# Substitutions in a minibinder against a ParB/Sulfiredoxin domain-containing protein

Target, a ParB/Sulfiredoxin domain-containing protein from Eubacteriales: MNYGTLTLARQYNDAGQIKEWLQLFLRNDGKNIALAEGLLLEEREYLGLMKLKLSLLKDVKQGTPEYLTDQNSIDYFWYVVENMKNNRCSWDMPPLIVQFANGIFYVNDGRHRLEMLRQVNADETDAVVWTTGDEDKQKFYTLIHERRLL

Starting binder: MSRERRILRILFILQQNGIDGDDLRDLAARHPGAEDALIELAERAESGEALAEAVWRRFFRRR

Structure prediction before any mutation:
Amino acid sequence: MNYGTLTLARQYNDAGQIKEWLQLFLRNDGKNIALAEGLLLEEREYLGLMKLKLSLLKDVKQGTPEYLTDQNSIDYFWYVVENMKNNRCSWDMPPLIVQFANGIFYVNDGRHRLEMLRQVNADETDAVVWTTGDEDKQKFYTLIHERRLL
Amino acid sequence: MSRERRILRILFILQQNGIDGDDLRDLAARHPGAEDALIELAERAESGEALAEAVWRRFFRRR
């Protein structure tokens, strides 16, 4: 089953079940069992599906990640990004999976989607945001409120 | 804990420290012995950040 759509993520989110969607996505078409299992190692705060300004993700390096060093991997990265750009209008693109920890945003899943969004000059994107512990949850909302980004 | 679960925990820590899951998915296919190396690096690393730096240098840095 294809769980990796914004439509389905939104349906689960509206039903109060974004944690369930995230597990189904990561274990199936998201193909990220390590993240799925890691989320279950302790209690997490699942803040839900929301729109994030891309400016919040500015510290995620633009272009190819520095850890992709061989030309075939670099070429494949851009091939994937280009395909996403070419198909974006018909694509029910799944939200990015974003962790907030100690004032820093991490993209756990969606690096190619983020790069595609940057290249088409998107201002914001849909994301599922999670934190560990109430302290980081409160820091997230304080930051967003002060920055007027929600 | 089993070797499989140990590997999954290491991969999770790496994703918390800036290495995208897509890039980790193919690591073993591109680097024979990657799982043994990940375990060795994790045993020496003092933090998740240090582990991510060690993995970056070992598998991803241009030589």

All structures here, and all verdicts on whether binding rose, fell or held, were computed rather than measured.

## Trial 1: R9S, D23Q

The R9S/D23Q variant's affinity probably sank below the reference, the best design so far (here, the starting binder). R9, in the binder's first helix, had rested against target L41, while D23, in the second, had hydrogen-bonded to target Y67. Serine lacks arginine's long hydrocarbon stem, which may have mattered, but the variant could not be placed reliably.

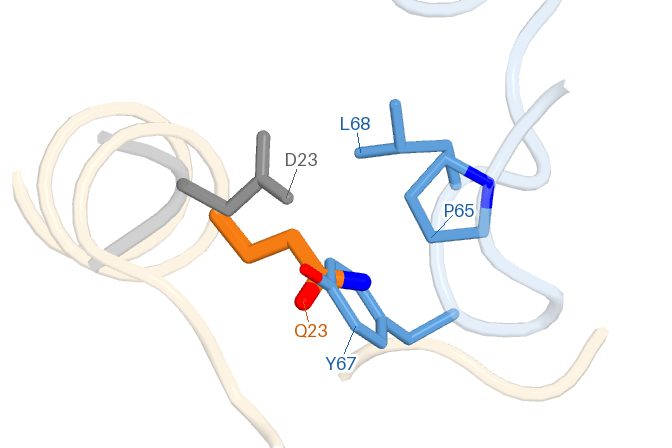
D23Q on the earlier pose near target Y67 and L68, with the old side chain gray, the new one orange and target residues blue. Throughout, dashed lines are the polar contacts of just the one model drawn; the text counts only contacts that most of the models share.

## Trial 2: F12Q, G18V

Per the model, binding after F12Q and G18V moved downward. Binder F12 had lain against target L35, G38 and W130, a greasy patch that a polar amide would probably suit poorly. G18, in the following loop, had only grazed the target. No dependable pose emerged, and both substitutions were dropped.

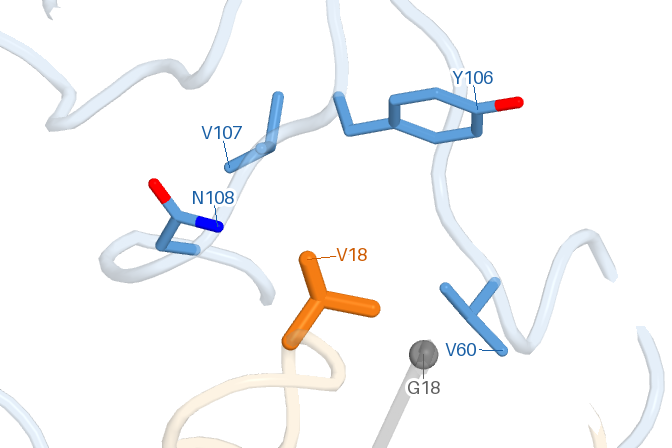
G18V with target V60, Y106, V107 and N108.

## Trial 3: L8F, R30I

Judged against the reference, L8F with R30I conferred diminished predicted binding. Binder L8 had fitted against target I33 and A34, where a rigid ring may be too bulky. Isoleucine could not reproduce R30's salt bridge to target D70 or its hydrogen bond to S73. The new geometry was too uncertain to separate these explanations.

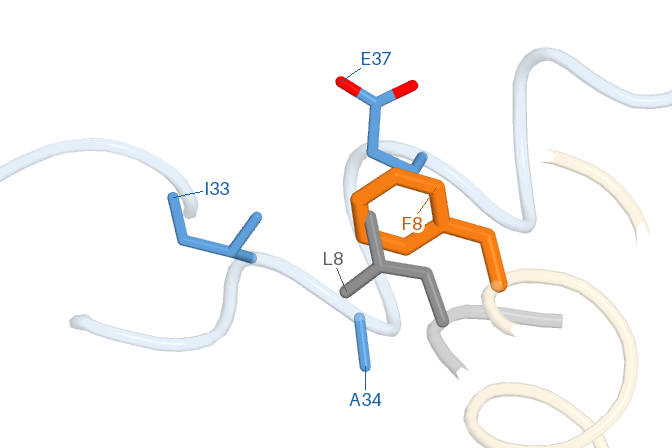
L8F with target I33, A34 and E37.

## Trial 4: Q16H, G18I

For the Q16H/G18I variant, binding probably deteriorated sharply. Binder Q16 had brushed target Q99, Y106 and W130, and G18 had skimmed Y67, Y106 and R111. Such faint contacts do not explain so large a drop, and the pose was unresolved. Possibly the loop needed glycine's flexibility, which branched isoleucine restricts.

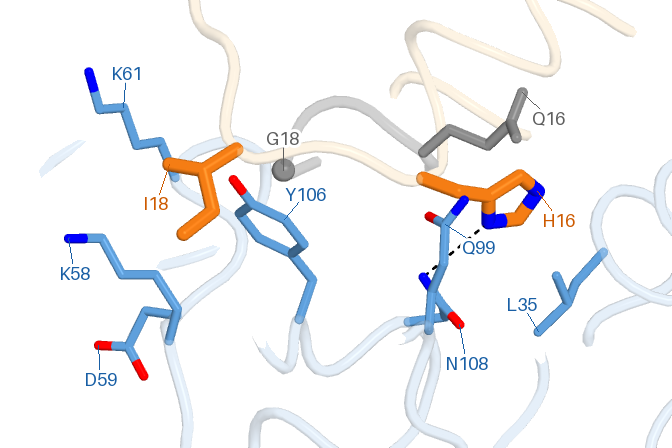
Q16H and G18I with target residues including L35, Q99, Y106 and N108.

## Trial 5: R9K, G18P

R9K with G18P led to a predicted affinity loss. Lysine kept the charge and much of the stem that binder R9 had laid against target L41. Proline, which locks the backbone, was the more drastic change and so the likelier culprit, though no trustworthy pose confirmed this.

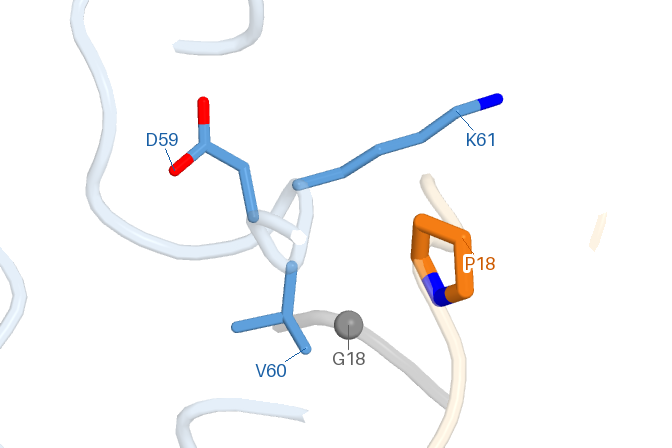
G18P with target D59, V60 and K61.

## Trial 6: L11V, R25F

The L11V/R25F variant's affinity probably fell below the reference. Valine is shorter than binder L11 and may not have reached target A34. Phenylalanine could not donate the hydrogen bond that R25 had made to the backbone of target K31. The binder's placement became uncertain.

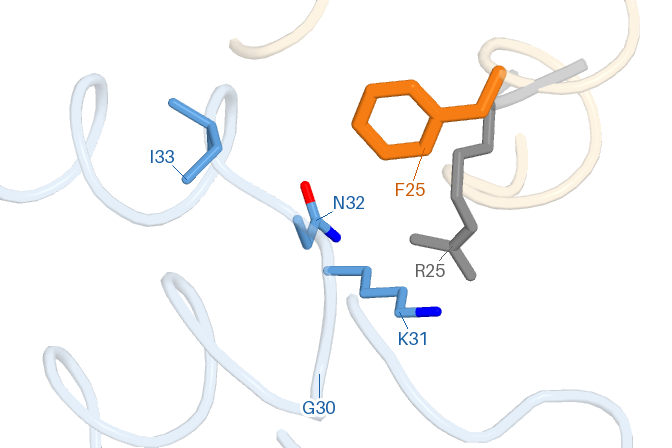
R25F on the earlier pose, beside target G30, K31, N32 and I33.

## Trial 7: R25I, F60M

Modelled binding after R25I and F60M moved downward, with no convincing pose. Again position 25 lost its hydrogen bond donor. Near the binder's C-terminus, F60 had leaned on target Y67, and flexible methionine may have been a poor stand-in for a flat ring.

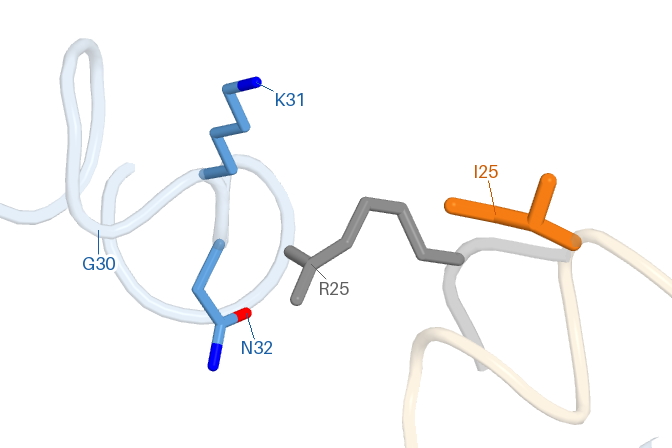
R25I with target G30, K31 and N32.

## Trial 8: R9L, D22S, D23F

Together, R9L, D22S and D23F conferred essentially no change in predicted binding. Binder L9 still met target L41, suggesting that this contact needed hydrocarbon more than charge. S22 removed a negative charge near target D109 and just reached R111. F23 gave up the hydrogen bond to Y67 and settled against L68. Gains and losses may have cancelled, and the starting binder remained the reference.

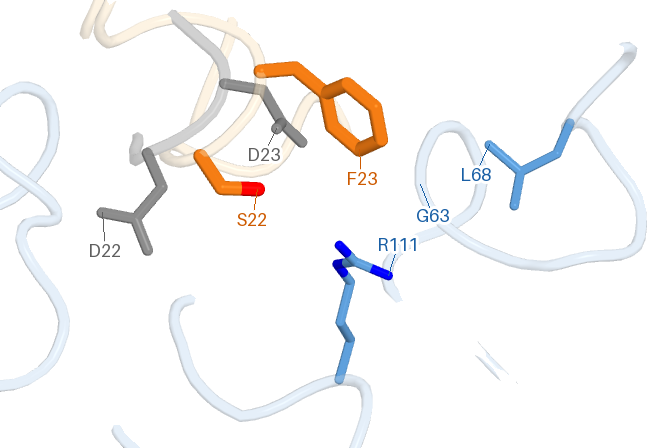
D23F and D22S, with the old binder laid onto the new pose, near target G63, L68 and R111.

## Trial 9: D20L, D22Q

With D20L and D22Q, binding probably deteriorated. Binder D20, in the loop, had made a backbone hydrogen bond with target Y67 and another hydrogen bond to the backbone of R111. Leucine's side chain cannot hydrogen-bond. Since trial 8 had tolerated a neutral residue at 22, D20L looked more suspect, although the complex was poorly defined.

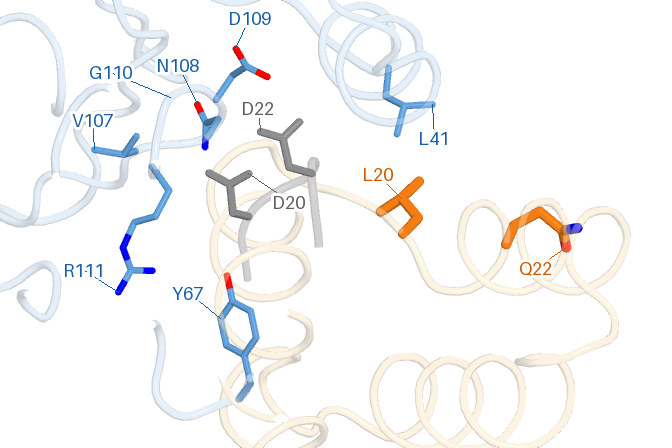
D20L and D22Q on the earlier pose, with target residues including Y67, D109 and R111.

## Trial 10: F12T, R25L

F12T with R25L gave a predicted loss of affinity and no settled pose. Small threonine could hardly cover the target surface around L35 and G38 as binder F12 had, and leucine offered nothing to the K31 backbone. Either could account for the result.

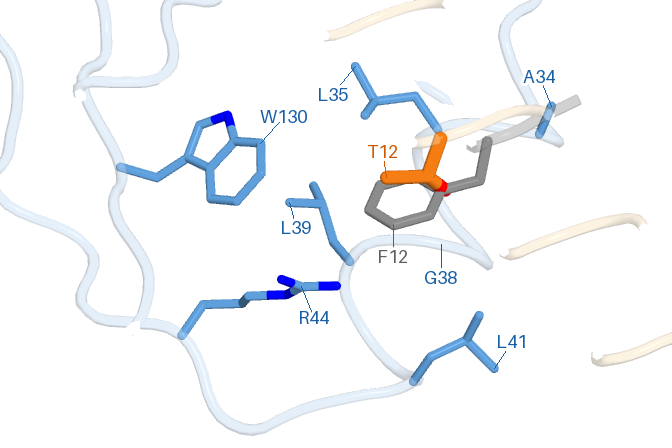
F12T with target residues including L35, G38, L41 and W130.

## Trial 11: G18F, F60V

The G18F/F60V variant's affinity probably dropped below the reference. It put a large ring into the binder's loop at 18 and removed the one that had touched target Y67 from 60. Crowding at one site and lost coverage at the other were both plausible, but the model could not place the binder firmly.

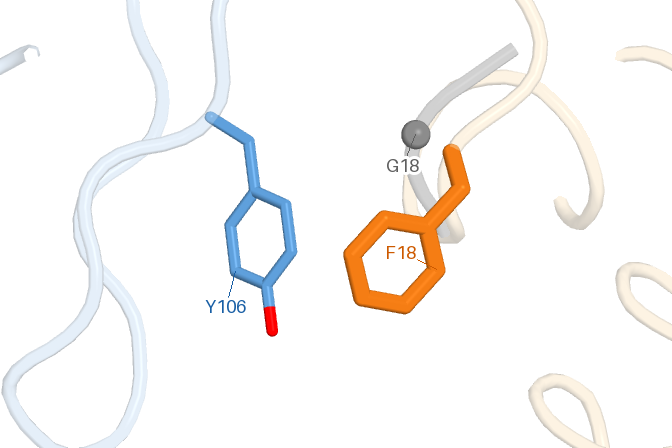
G18F on the earlier pose, beside target Y106.

## Trial 12: F12K, R25D, R62Q

Per the model, F12K, R25D and R62Q moved binding downward and left the pose in doubt. Lysine brought a charge to the binder position facing the target's nonpolar L35 patch, and aspartate could not donate R25's hydrogen bond. Binder R62 had only grazed target T69, so it probably mattered least.

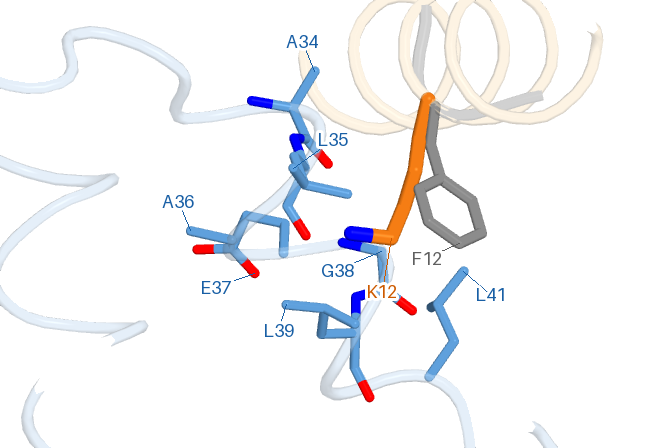
F12K on the earlier pose, with target residues including A34, L35, G38 and L41.

## Trial 13: R5K, Q16M, A28L

Judged against the reference, R5K, Q16M and A28L conferred greatly improved predicted binding. Where binder Q16 had made only glancing contact, M16 nestled against target N108 and W130. Methionine's flexible, nonpolar chain suits a tryptophan ring, making it the likeliest contributor, though it was not tested alone.

Binder K5 lost R5's salt bridge to target E37, and position 28 made no steady contact before or after. F12 traded target W130 for L41, and binder W56 picked up target K61. This variant became the reference.

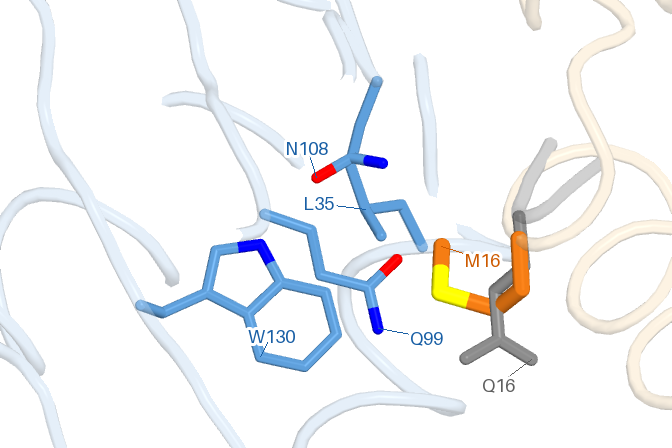
Q16M with target L35, Q99, N108 and W130.

## Trial 14: L11M, W56F

For the L11M/W56F variant, binding probably improved. Binder M11 touched target A34 just as leucine had. In the fourth helix, the smaller F56 met target Y67, whereas W56 had lain against K61. The pose shifted: binder I19 and the D20 backbone regained their contacts with Y67, while D20 stopped resting on R111. A closer fit around that tyrosine may explain the gain. Both substitutions were carried forward.

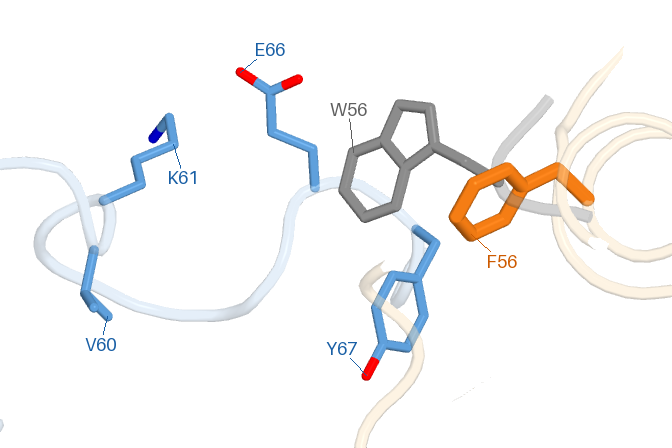
W56F with target V60, K61, E66 and Y67.

## Trial 15: M11L, G21N

M11L with G21N produced a predicted affinity gain and became the reference. Restoring leucine at binder position 11 preserved the contact with target A34. Early in the second helix, G21 had scarcely reached target N32, but N21 lay against it and hydrogen-bonded to the K31 backbone.

Binder R25 lost its own bond to that backbone and sat near K31's like charge. The short amide seemingly took over its role, although the reversion at 11 may also have helped.

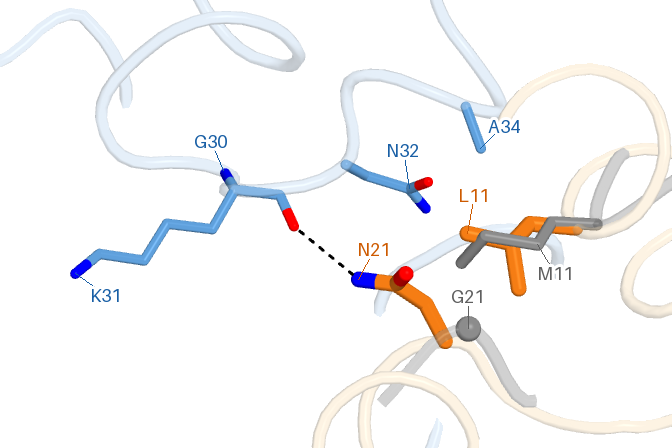
G21N and M11L with target G30, K31, N32 and A34.

## Trial 16: F12K, Q15Y, N21L

The F12K/Q15Y/N21L variant's affinity probably sank far below the reference. The binder adopted a different pose, in which none of the new residues held a steady contact. Gone were F12's contacts with target L35, G38 and L41, Q15's hydrogen bond to N32, and N21's to the K31 backbone. Losing nonpolar and polar anchors together probably dislodged it.

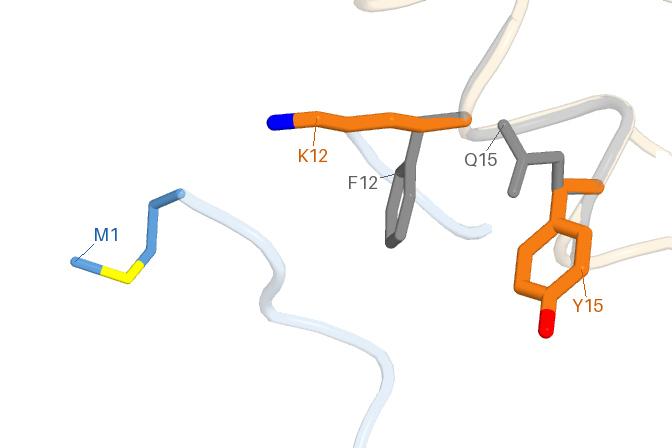
F12K and Q15Y, with the old binder laid onto the new pose, and target M1.

## Trial 17: Q15L, I19F

Modelled binding after Q15L and I19F moved downward. Binder L15 found target A34 and L35 but could not keep glutamine's hydrogen bond to N32. F19 touched target Y67 as isoleucine had, and binder D26 gained a hydrogen bond to target S73. The new contacts apparently did not repay the lost bond, though the bulkier F19 may share the blame.

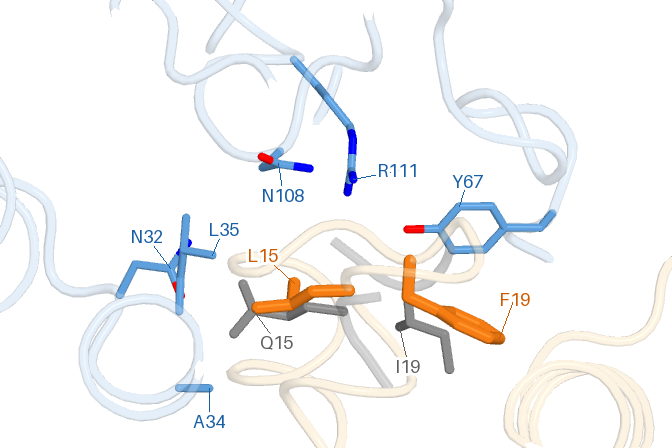
Q15L and I19F with target residues including N32, A34, L35 and Y67.

## The final design

The best design came from trial 15 and carried R5K, Q16M, G21N, A28L and W56F. Its interface was modelled with confidence, and its predicted binding was far better than the starting binder's.

Final binder: MSREKRILRILFILQMNGIDNDDLRDLLARHPGAEDALIELAERAESGEALAEAVFRRFFRRR

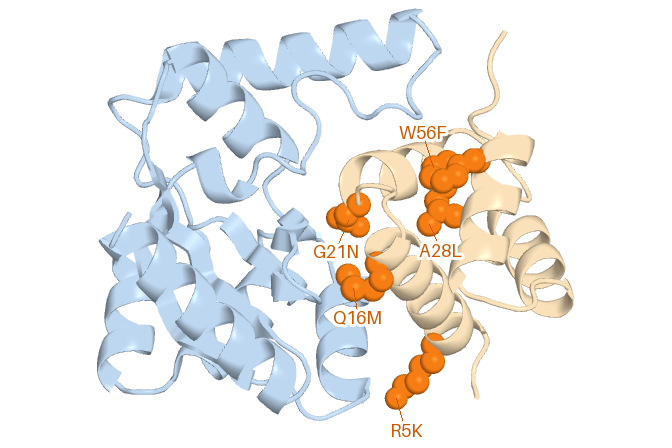
The final complex, with the target pale blue, the binder pale orange and side chains that differ from the start as orange spheres.

## What this target wants from a binder

The predictions favored a nonpolar face on the binder's first helix: L8 and L11 against target I33 and A34, F12 against L35, G38 and L41, and M16 against W130. Position 9 accepted arginine or leucine beside target L41.

Next to that face they favored amides, with binder Q15 hydrogen-bonding to target N32 and N21 to the K31 backbone. Target Y67 was the other hub, surrounded by the binder's hydrophobic I19, F56 and F60 and hydrogen-bonded by D23 and the D20 backbone. Binder D22 ended up hydrogen-bonded to target H112.

The predictions argued against polar or charged residues at 12, replacing glycine at 18, hydrophobic residues at 15, 20 or 21, and removing the ring at 60. Every variant lacking R25 also fared worse, though all preceded N21. Because substitutions always came in groups, these preferences remain inferences.